The starting design was an antibody Fv against a bacterial Trm112p-like protein.

Target: MVNPELLKILVCPENKTPLHPAAPEVLDALNAEVVAGTLKNRAGDTVTDLIQEGLIREDGAVLYIVRDDIPVMLIEEAVPLAKDGSDC

Starting design: VH: EVQLVESGGGLVQPGGSLRLSCVASGFTFRKSTMNWVRQAPGKGLEWLSYISALFSNEYYADSVKGRFTISRDNAKNSMYLQMNSLRAEDTAVYYCVRFTYKKSGNIMALTSVSWGQGTLVTVSS VL: DIVMTQSPLSLPVTPGEPASISCRSSQSLLRNGNNYLDWYLQKPGQSPQLLIYLASKRASGVPDRFSGSGSGTDFTLKISRVEAEDVGVYYCMQQFKLYTFGQGTRLEIK

Backbone model:
């Protein structure tokens, strides 16, 4: 789990807007795509490891992966989220 | 009890179109990945398409890409398959299929599958 | 992209004898120590049912006479003693990148 104090100050490196933890159901939906081999990050690389935690930008457009309690704050490794029908 | 009920099959001429529907019950539909699979008479199973939970990302087998469109309406617990430019080789029973995944630590795997009864599509002159 | 090839395509068996079905994929199904290969049985007039997932794990309610093995590209389903209720068509399916079924193996009683 990302340290709550760190979460208060974290922002997206792309647009400097706040992030919030992804709900369990969002992680479950993304992980179904991980196991199907269909989830890609912004670099076009297939995400092959299950997502244990994620941080969603306030506009709901991207998820940053958290690995071993450490946020991976790289724009190219972020997972784009679909705009239509998003309940993030 | 998980139930998946397909409808919309029938006889159609080559080049024609059909829209299949699947109505789901017995689980939280919006949280589930949903699939279409077909089986031509006397032939094997062919996975066609899936639509992801929450984000509605669509994926297609090469055999139907560009001709078929999957969609879902979570308010109606329904999934659809729009089939265009139909060919004789599209003649099959079409199944609505739910794959259920279980997560255990760093592993997530398909552990059960629910199938509808199927709806027959016949493409013939 | 991933092609799944089964053999034999037809398998007549005497009740009480073992049966073995082979499945080969066009590329490795191994990811993070797991083989993303499933086995299904479609009994006559029924929808397919999951038998084995992750190459070797039995689905809920599947008798222990069914077992799966293999890794990478080569997989085997074994039935230690065939019963009359085991008649049907057996499919392997990869779940490594989307989903692809094998052609099926029809198991029949001699």
């Amino acid at each position: 789990m990302v340290n709550p104090e760190l979460l208060k100050i974290l922002v997206c490196p792309e647009n400097k807007t706040p992030l919030h933890p992804a709900a369990p159901e969002v992680l479950d939906a993304l992980n179904a795509e991980v196991v199907a081999g269909t989830l890609k990050n912004r670099a076009g690389d297939t995400v092959t490891d299950l997502i244990q935690e994620g941080l969603i930008r306030e506009d709901g457009a991207v998820l940053y992966i958290v690995r071993d309690d450490i946020p991976v704050m790289l724009i190219e490794e972020a997972v784009p989220l679909a705009k239509d029908g998003s309940d993030c | 009890e998980v139930q998946l009920v397909e409808s919309g099959g029938g006889l159609v001429q080559p080049g024609g179109s059909l829209r299949l529907s699947c109505v789901a019950s017995g689980f939280t539909f919006r949280k589930s990945t949903m699939n279409w699979v077909r089986q031509a008479p006397g032939k094997g199973l062919e996975w066609l398409s899936y639509i992801s939970a929450l984000f509605s990302n669509e994926y297609y087998a090469d055999s139907v890409k560009g001709r078929f469109t999957i969609s879902r309406d979570n308010a109606k617990n329904s999934m659809y398959l729009q089939m265009n430019s139909l060919r004789a080789e599209d003649t099959a029973v079409y199944y609505c299929v739910r794959f259920t995944y279980k997560k255990s630590g760093n592993i997530m795997a398909l552990t059960s599958v629910s199938w509808g009864q199927g709806t027959l599509v016949t493409v013939s002159s | 992209d991933i092609v799944m090839t089964q053999s034999p395509l037809s398998l007549p068996v005497t009740p009480g004898e073992p049966a073995s079905i082979s499945c080969r994929s066009s590329q490795s199904l191994l990811r993070n120590g797991n083989n993303y290969l499933d086995w299904y049985l479609q009994k006559p007039g029924q929808s397919p049912q999951l038998l084995i997932y992750l190459a070797s794990k039995r689905a809920s309610g599947v008798p222990d006479r069914f077992s799966g093995s293999g890794s990478g590209t080569d997989f085997t389903l074994k039935i230690s003693r065939v019963e009359a209720e085991d008649v049907g068509v057996y499919y392997c399916m990869q779940q490594f990148k989307l989903y692809t079924f094998g052609q099926g193996t029809r198991l029949e009683i001699k």

The Fv sat along the target helix from E25 to A36. VH CDR-H2 covered V26, A29 and E33, CDR-H3 lay against A32 and V35, and VL met the helix end and the loop residues T38, T48 and D49. Numbering is sequential along each chain. All structures and outcomes here are model predictions, untested by experiment.

## Variant 1

VH took N to I at position 57 and Y to S at 101, and VL took N to K at 32. N57 had hydrogen-bonded to target E33, Y101 had rested on A32 and V35, and N32 had bonded to T48 and D49. The predicted outcome was a strongly destabilized complex. No reliable pose emerged, perhaps because polar and hydrophobic anchors changed together.

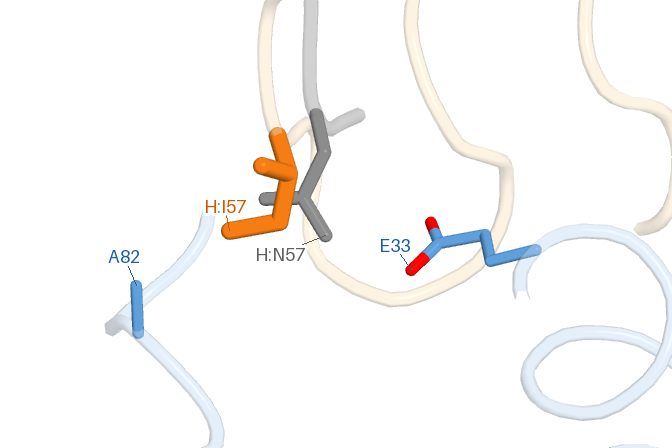
VH N to I at 57 near target E33 and A82, with the old side chain gray, the new one orange and target residues blue. Each close-up shows one of several predicted models, with close polar atoms joined by dashes; only those that persist from model to model count as bonds in the text.

## Variant 2

VH took K to N at position 31 and S to K at 52, and VL took K to V at 97. K31 had formed a salt bridge with target E25, S52 had lain against E33, and K97 had grazed A36 and G37. The modelled interaction suffered badly. The Fv could not be placed with confidence; charge loss or crowding may have contributed.

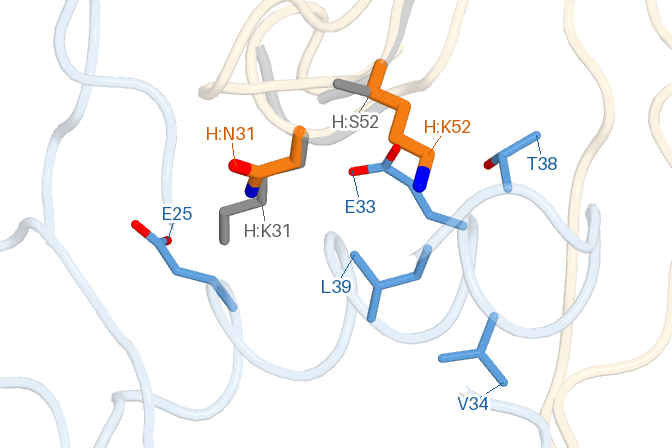
VH K to N at 31 and S to K at 52, overlaid on the reference pose near target E25 and E33.

## Variant 3

VH took Y to N at position 50 and M to I at 108. Y50 had contacted target A36 and T38, and M108 had nestled among N31, A32, V35 and L50. The changes were predicted to hurt binding greatly. The pose was uncertain, possibly because neither replacement reaches as far.

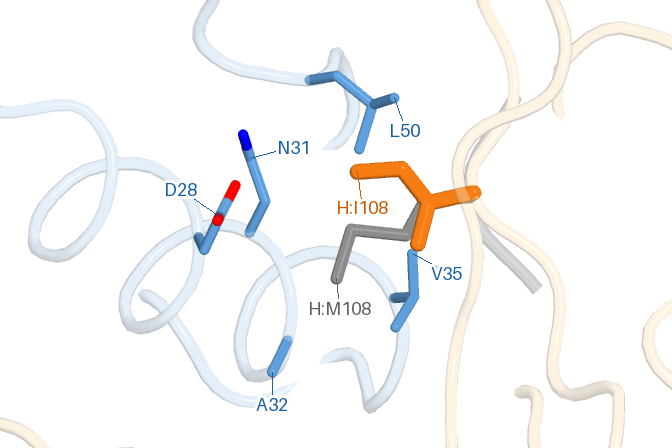
VH M to I at 108, overlaid on the reference pose near target N31, A32, V35 and L50.

## Variant 4

VH took S to D at position 52, where serine had touched target E33. Owing to this mutation, the computed complex weakened sharply. No dependable pose remained, and repulsion between aspartate and E33 is a likely cause.

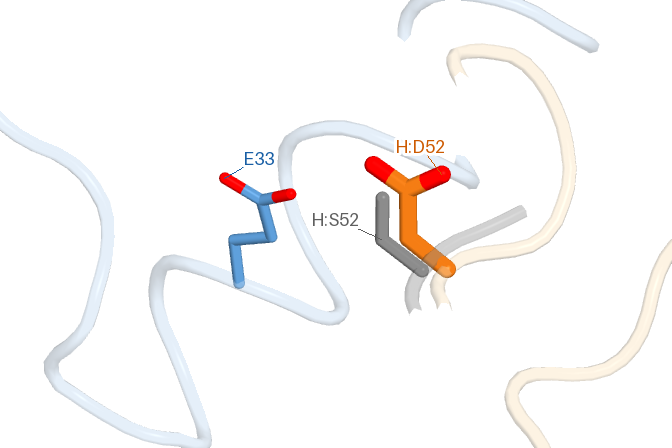
VH S to D at 52 beside target E33.

## Variant 5

VH took Y to R at position 50, replacing a ring that had packed against target A36 and T38 and hydrogen-bonded to T38. The predicted call was no real difference. Arginine formed a salt bridge with E33 and bonded to the A32 backbone, apparently offsetting the lost contacts. The reference stayed.

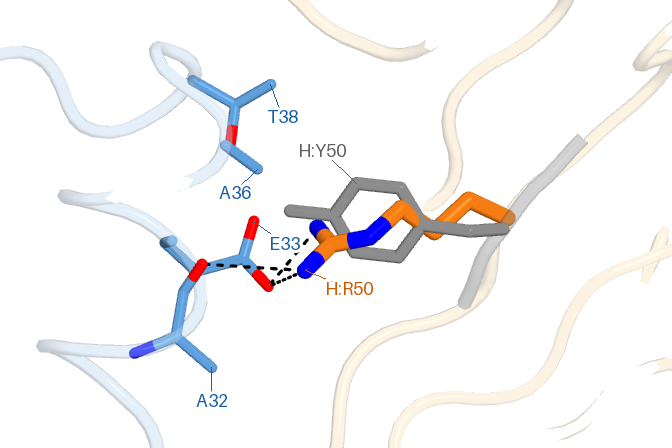
VH Y to R at 50 with target A32, E33, A36 and T38.

## Variant 6

VH took I to V at position 107, and VL took L to A at 98. I107 had brushed target L50, while L98 had packed against T38 and bonded backbone to backbone with A36. This yielded a binder expected to grip less firmly than the reference. The backbone bond survived, but the T38 and L50 contacts went, as did VH M108's packing on L50. Small gains in CDR-H2 seemingly could not compensate.

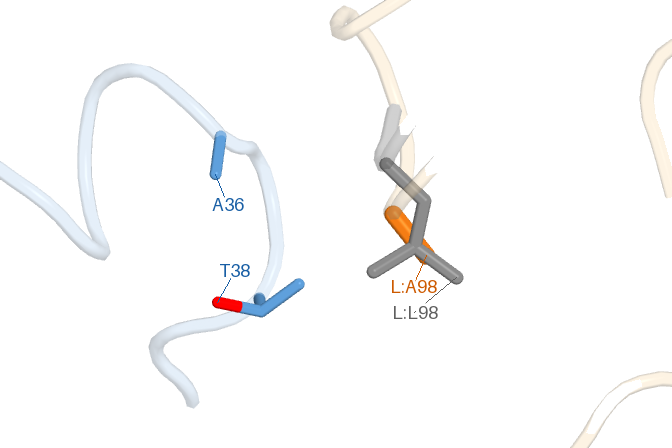
VL L to A at 98 with target A36 and T38.

## Variant 7

VH took S to H at position 52 and N to Y at 57, both of which had contacted target E33. The computed outcome was severe destabilization. No convincing pose was found, suggesting too little room for these rings around E33.

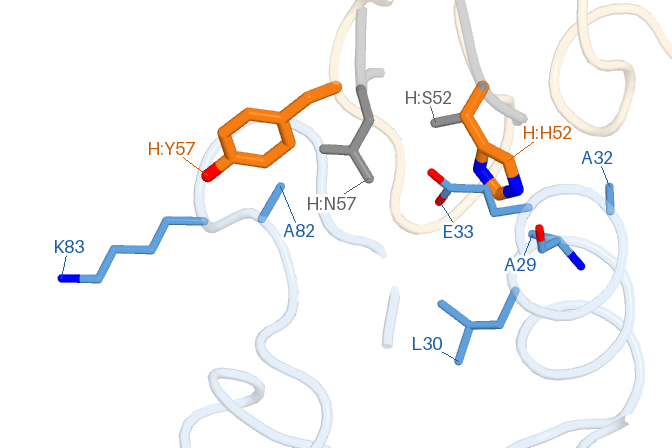
VH S to H at 52 and N to Y at 57, overlaid on the reference pose around target E33.

## Variant 8

VL took Y to L at position 99, where tyrosine had only skimmed target A36. The predicted interaction suffered heavily, leaving the pose unresolved. So slight a contact does not explain this; the ring may support the neighboring loops.

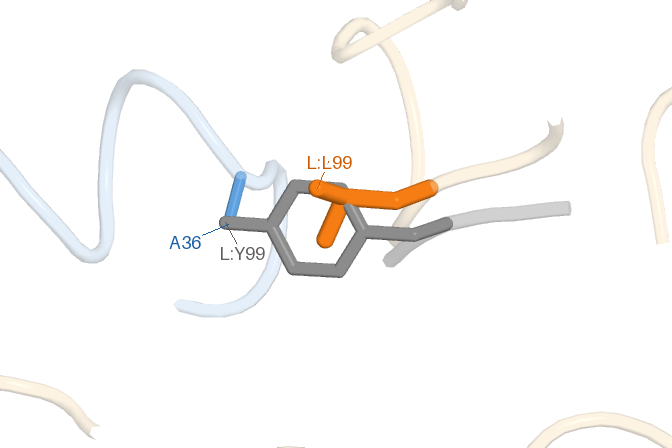
VL Y to L at 99 near target A36.

## Variant 9

VH took Y to R at position 59, where tyrosine had hydrogen-bonded to target E33 and leaned on T38. The change was predicted to hurt binding. Arginine made a salt bridge with E33 and contacted A36 and T38, but the pose shifted. VH Y50 lost its T38 bond, L54 left A29 and M108 left N31, which probably outweighed the gains.

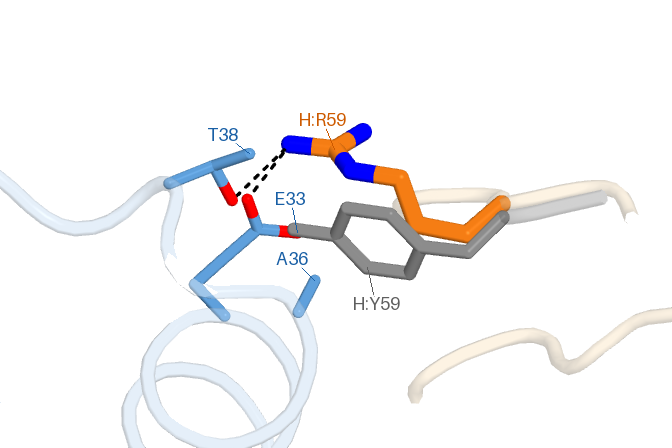
VH Y to R at 59 with target E33, A36 and T38, the reference overlaid on the new pose.

## Variant 10

VH took S to G at position 56, a CDR-H2 site without lasting target contact. Owing to this mutation, the modelled complex strengthened, and the variant became the reference. Glycine made no lasting contact either, so contacts do not explain the gain; its backbone freedom may ease the loop's turn.

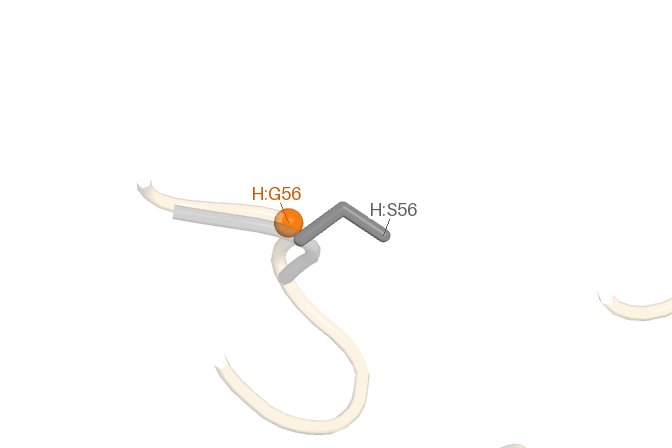
VH S to G at 56, with no target residue close enough to draw.

## Variant 11

VH took Y to S at position 59, where tyrosine had bonded to target E33 and the T38 backbone and packed against T38. The predicted call was much worse. No trustworthy pose resulted, probably because serine keeps a hydroxyl but lacks the ring's reach and surface.

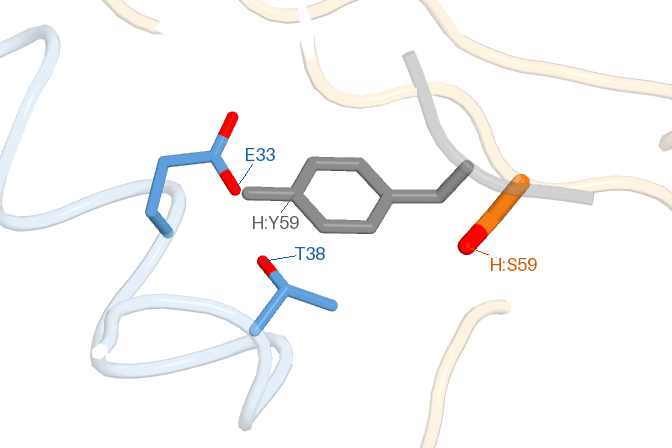
VH Y to S at 59 with target E33 and T38.

## Variant 12

VH took R to K at position 30 and S to Y at 52. R30 had formed a salt bridge with target E25, and S52 had abutted E33. The resulting binder was expected to grip far less firmly, and its placement was uncertain. Lysine preserves the charge, making tyrosine's bulk the likelier problem.

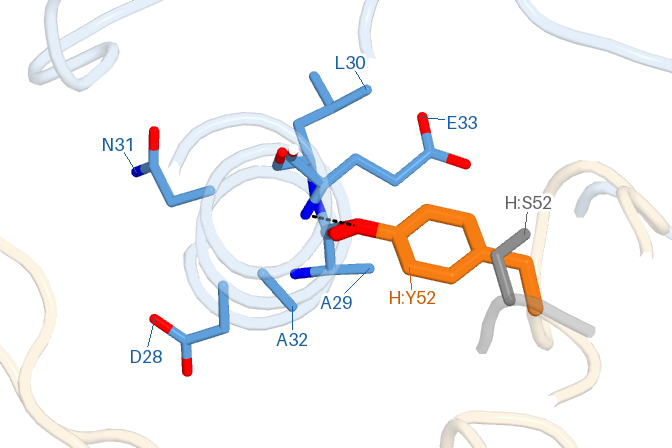
VH S to Y at 52 beside target residues D28 to E33.

## Variant 13

VH took R to S at position 30 and M to Y at 108. R30 had paired with target E25, and M108 had contacted N31, A32, V35 and L50. The predicted outcome was a greatly destabilized complex. Tyrosine kept those contacts and bonded to the D28 backbone, but the E25 salt bridge and VH N106's bond to Q52 disappeared. Either mutation could be responsible.

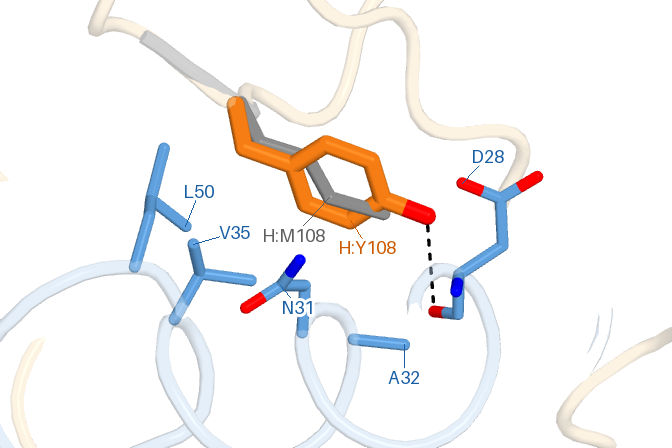
VH M to Y at 108 with target D28, N31, A32, V35 and L50.

## Variant 14

VH took L to I at position 54 and Y to F at 101. L54 had covered target E25, V26 and A29, and Y101 had covered A32 and V35. The modelled interaction benefited, and both mutations entered the reference. Each kept its partners, although VH M108 left A32. A closer hydrophobic fit is plausible, but the contacts do not show which mutation helped.

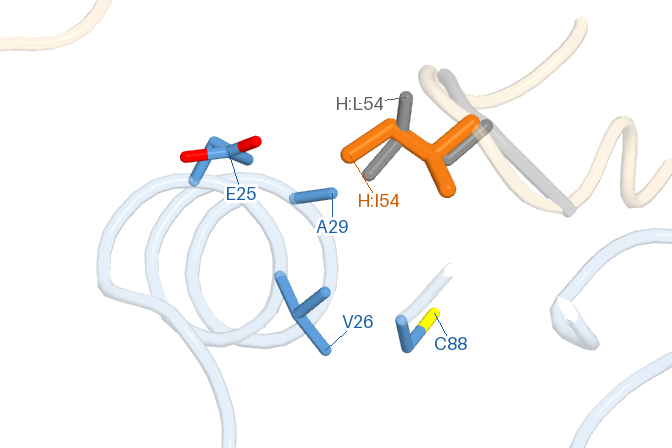
VH L to I at 54 with target E25, V26, A29 and C88.

## Variant 15

VH took S to N at position 52, and VL took R to S at 31 and Y to F at 99. S52 had touched target E33, R31 had bonded to the V35 backbone, and Y99 had grazed A36. The changes were predicted to hurt binding severely. No clear pose emerged. Like every other replacement of S52, asparagine added bulk, though the VL mutations may also have mattered.

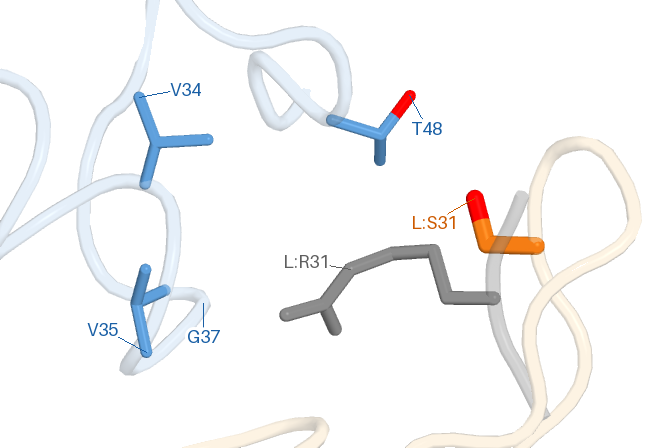
VL R to S at 31 with target V34, V35, G37 and T48.

## Variant 16

VH took T to H at position 33 and E to K at 58, and VL took K to H at 97. T33 had brushed target A32, E58 had made no persistent contact, and K97 had skimmed A36 and G37. Owing to these mutations, the computed complex strengthened, and all were carried forward. H97 bonded to the G37 backbone, while H33 and K58 added no firm contact. VH Y50 left A36 and took over Y59's bond to E33. The G37 bond may have helped, as might added positive charge facing an acidic target, but neither was isolated.

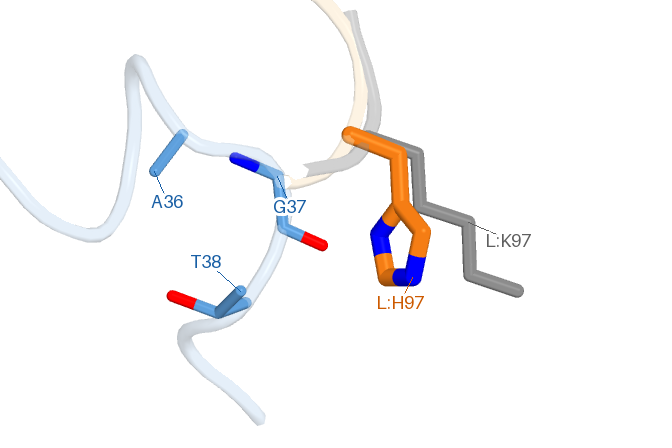
VL K to H at 97 with target A36, G37 and T38.

## Variant 17

VH took Y to T at position 50, and VL took R to L at 31 and N to S at 32. Y50 had bonded to target E33 and T38, R31 to the V35 backbone, and N32 to T48 and D49. The predicted call was far worse. T50 and S32 lost steady contact, L31 only packed against T48, and VH I54 left E25 and V26. Gains by VH H33 and Y59 apparently could not replace the lost hydrogen bonds.

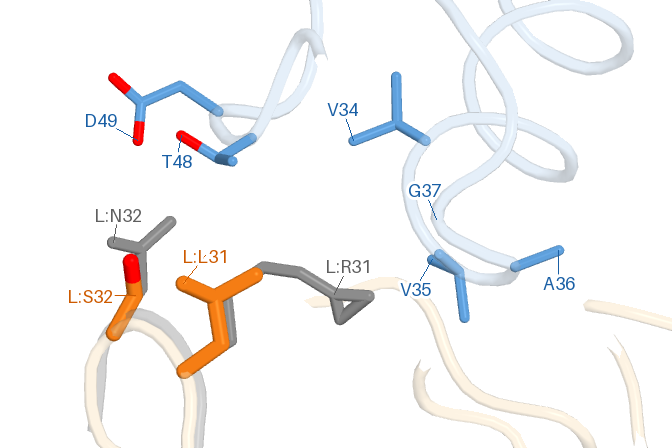
VL R to L at 31 and N to S at 32 with target V35, T48 and D49.

## What the predictions favor

Variant 16 was the best overall, with a confidently modelled interface and predicted binding far better than the start. It carried VH H33, I54, G56, K58 and F101, plus VL H97.

Final design: VH: EVQLVESGGGLVQPGGSLRLSCVASGFTFRKSHMNWVRQAPGKGLEWLSYISAIFGNKYYADSVKGRFTISRDNAKNSMYLQMNSLRAEDTAVYYCVRFTFKKSGNIMALTSVSWGQGTLVTVSS VL: DIVMTQSPLSLPVTPGEPASISCRSSQSLLRNGNNYLDWYLQKPGQSPQLLIYLASKRASGVPDRFSGSGSGTDFTLKISRVEAEDVGVYYCMQQFHLYTFGQGTRLEIK

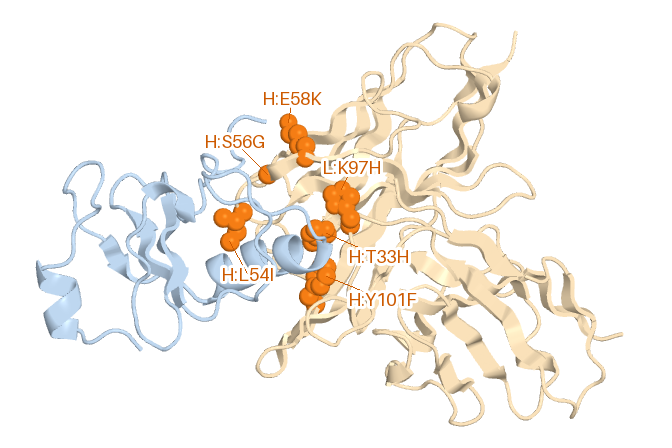
The final complex, with the target pale blue, the binder pale orange and side chains changed from the start as orange spheres.

The predictions favored hydrophobic cover along the target helix: VH I54 and F55 around V26, A29 and L30, F101 on A32 and V35, and flexible M108 between N31, V35 and L50. Target E33 was best served by hydrogen-bond donors, VH Y50 and N57, with small S52 alongside and Y59 on nearby T38. Glycine suited VH 56.

At the helix end and adjoining loops, they favored VL R31, H97 and L98 bonding to the backbone of V35, G37 and A36 respectively, and N32 bonding to T48 and D49.

They argued against acidic or larger residues at VH 52, shortening VH Y50 or Y59, and replacing VL Y99 despite its slight contact, although some of that evidence came from combined mutations. A new salt bridge to E33 was not enough in itself: arginine was neutral at VH 50 and unfavorable at 59.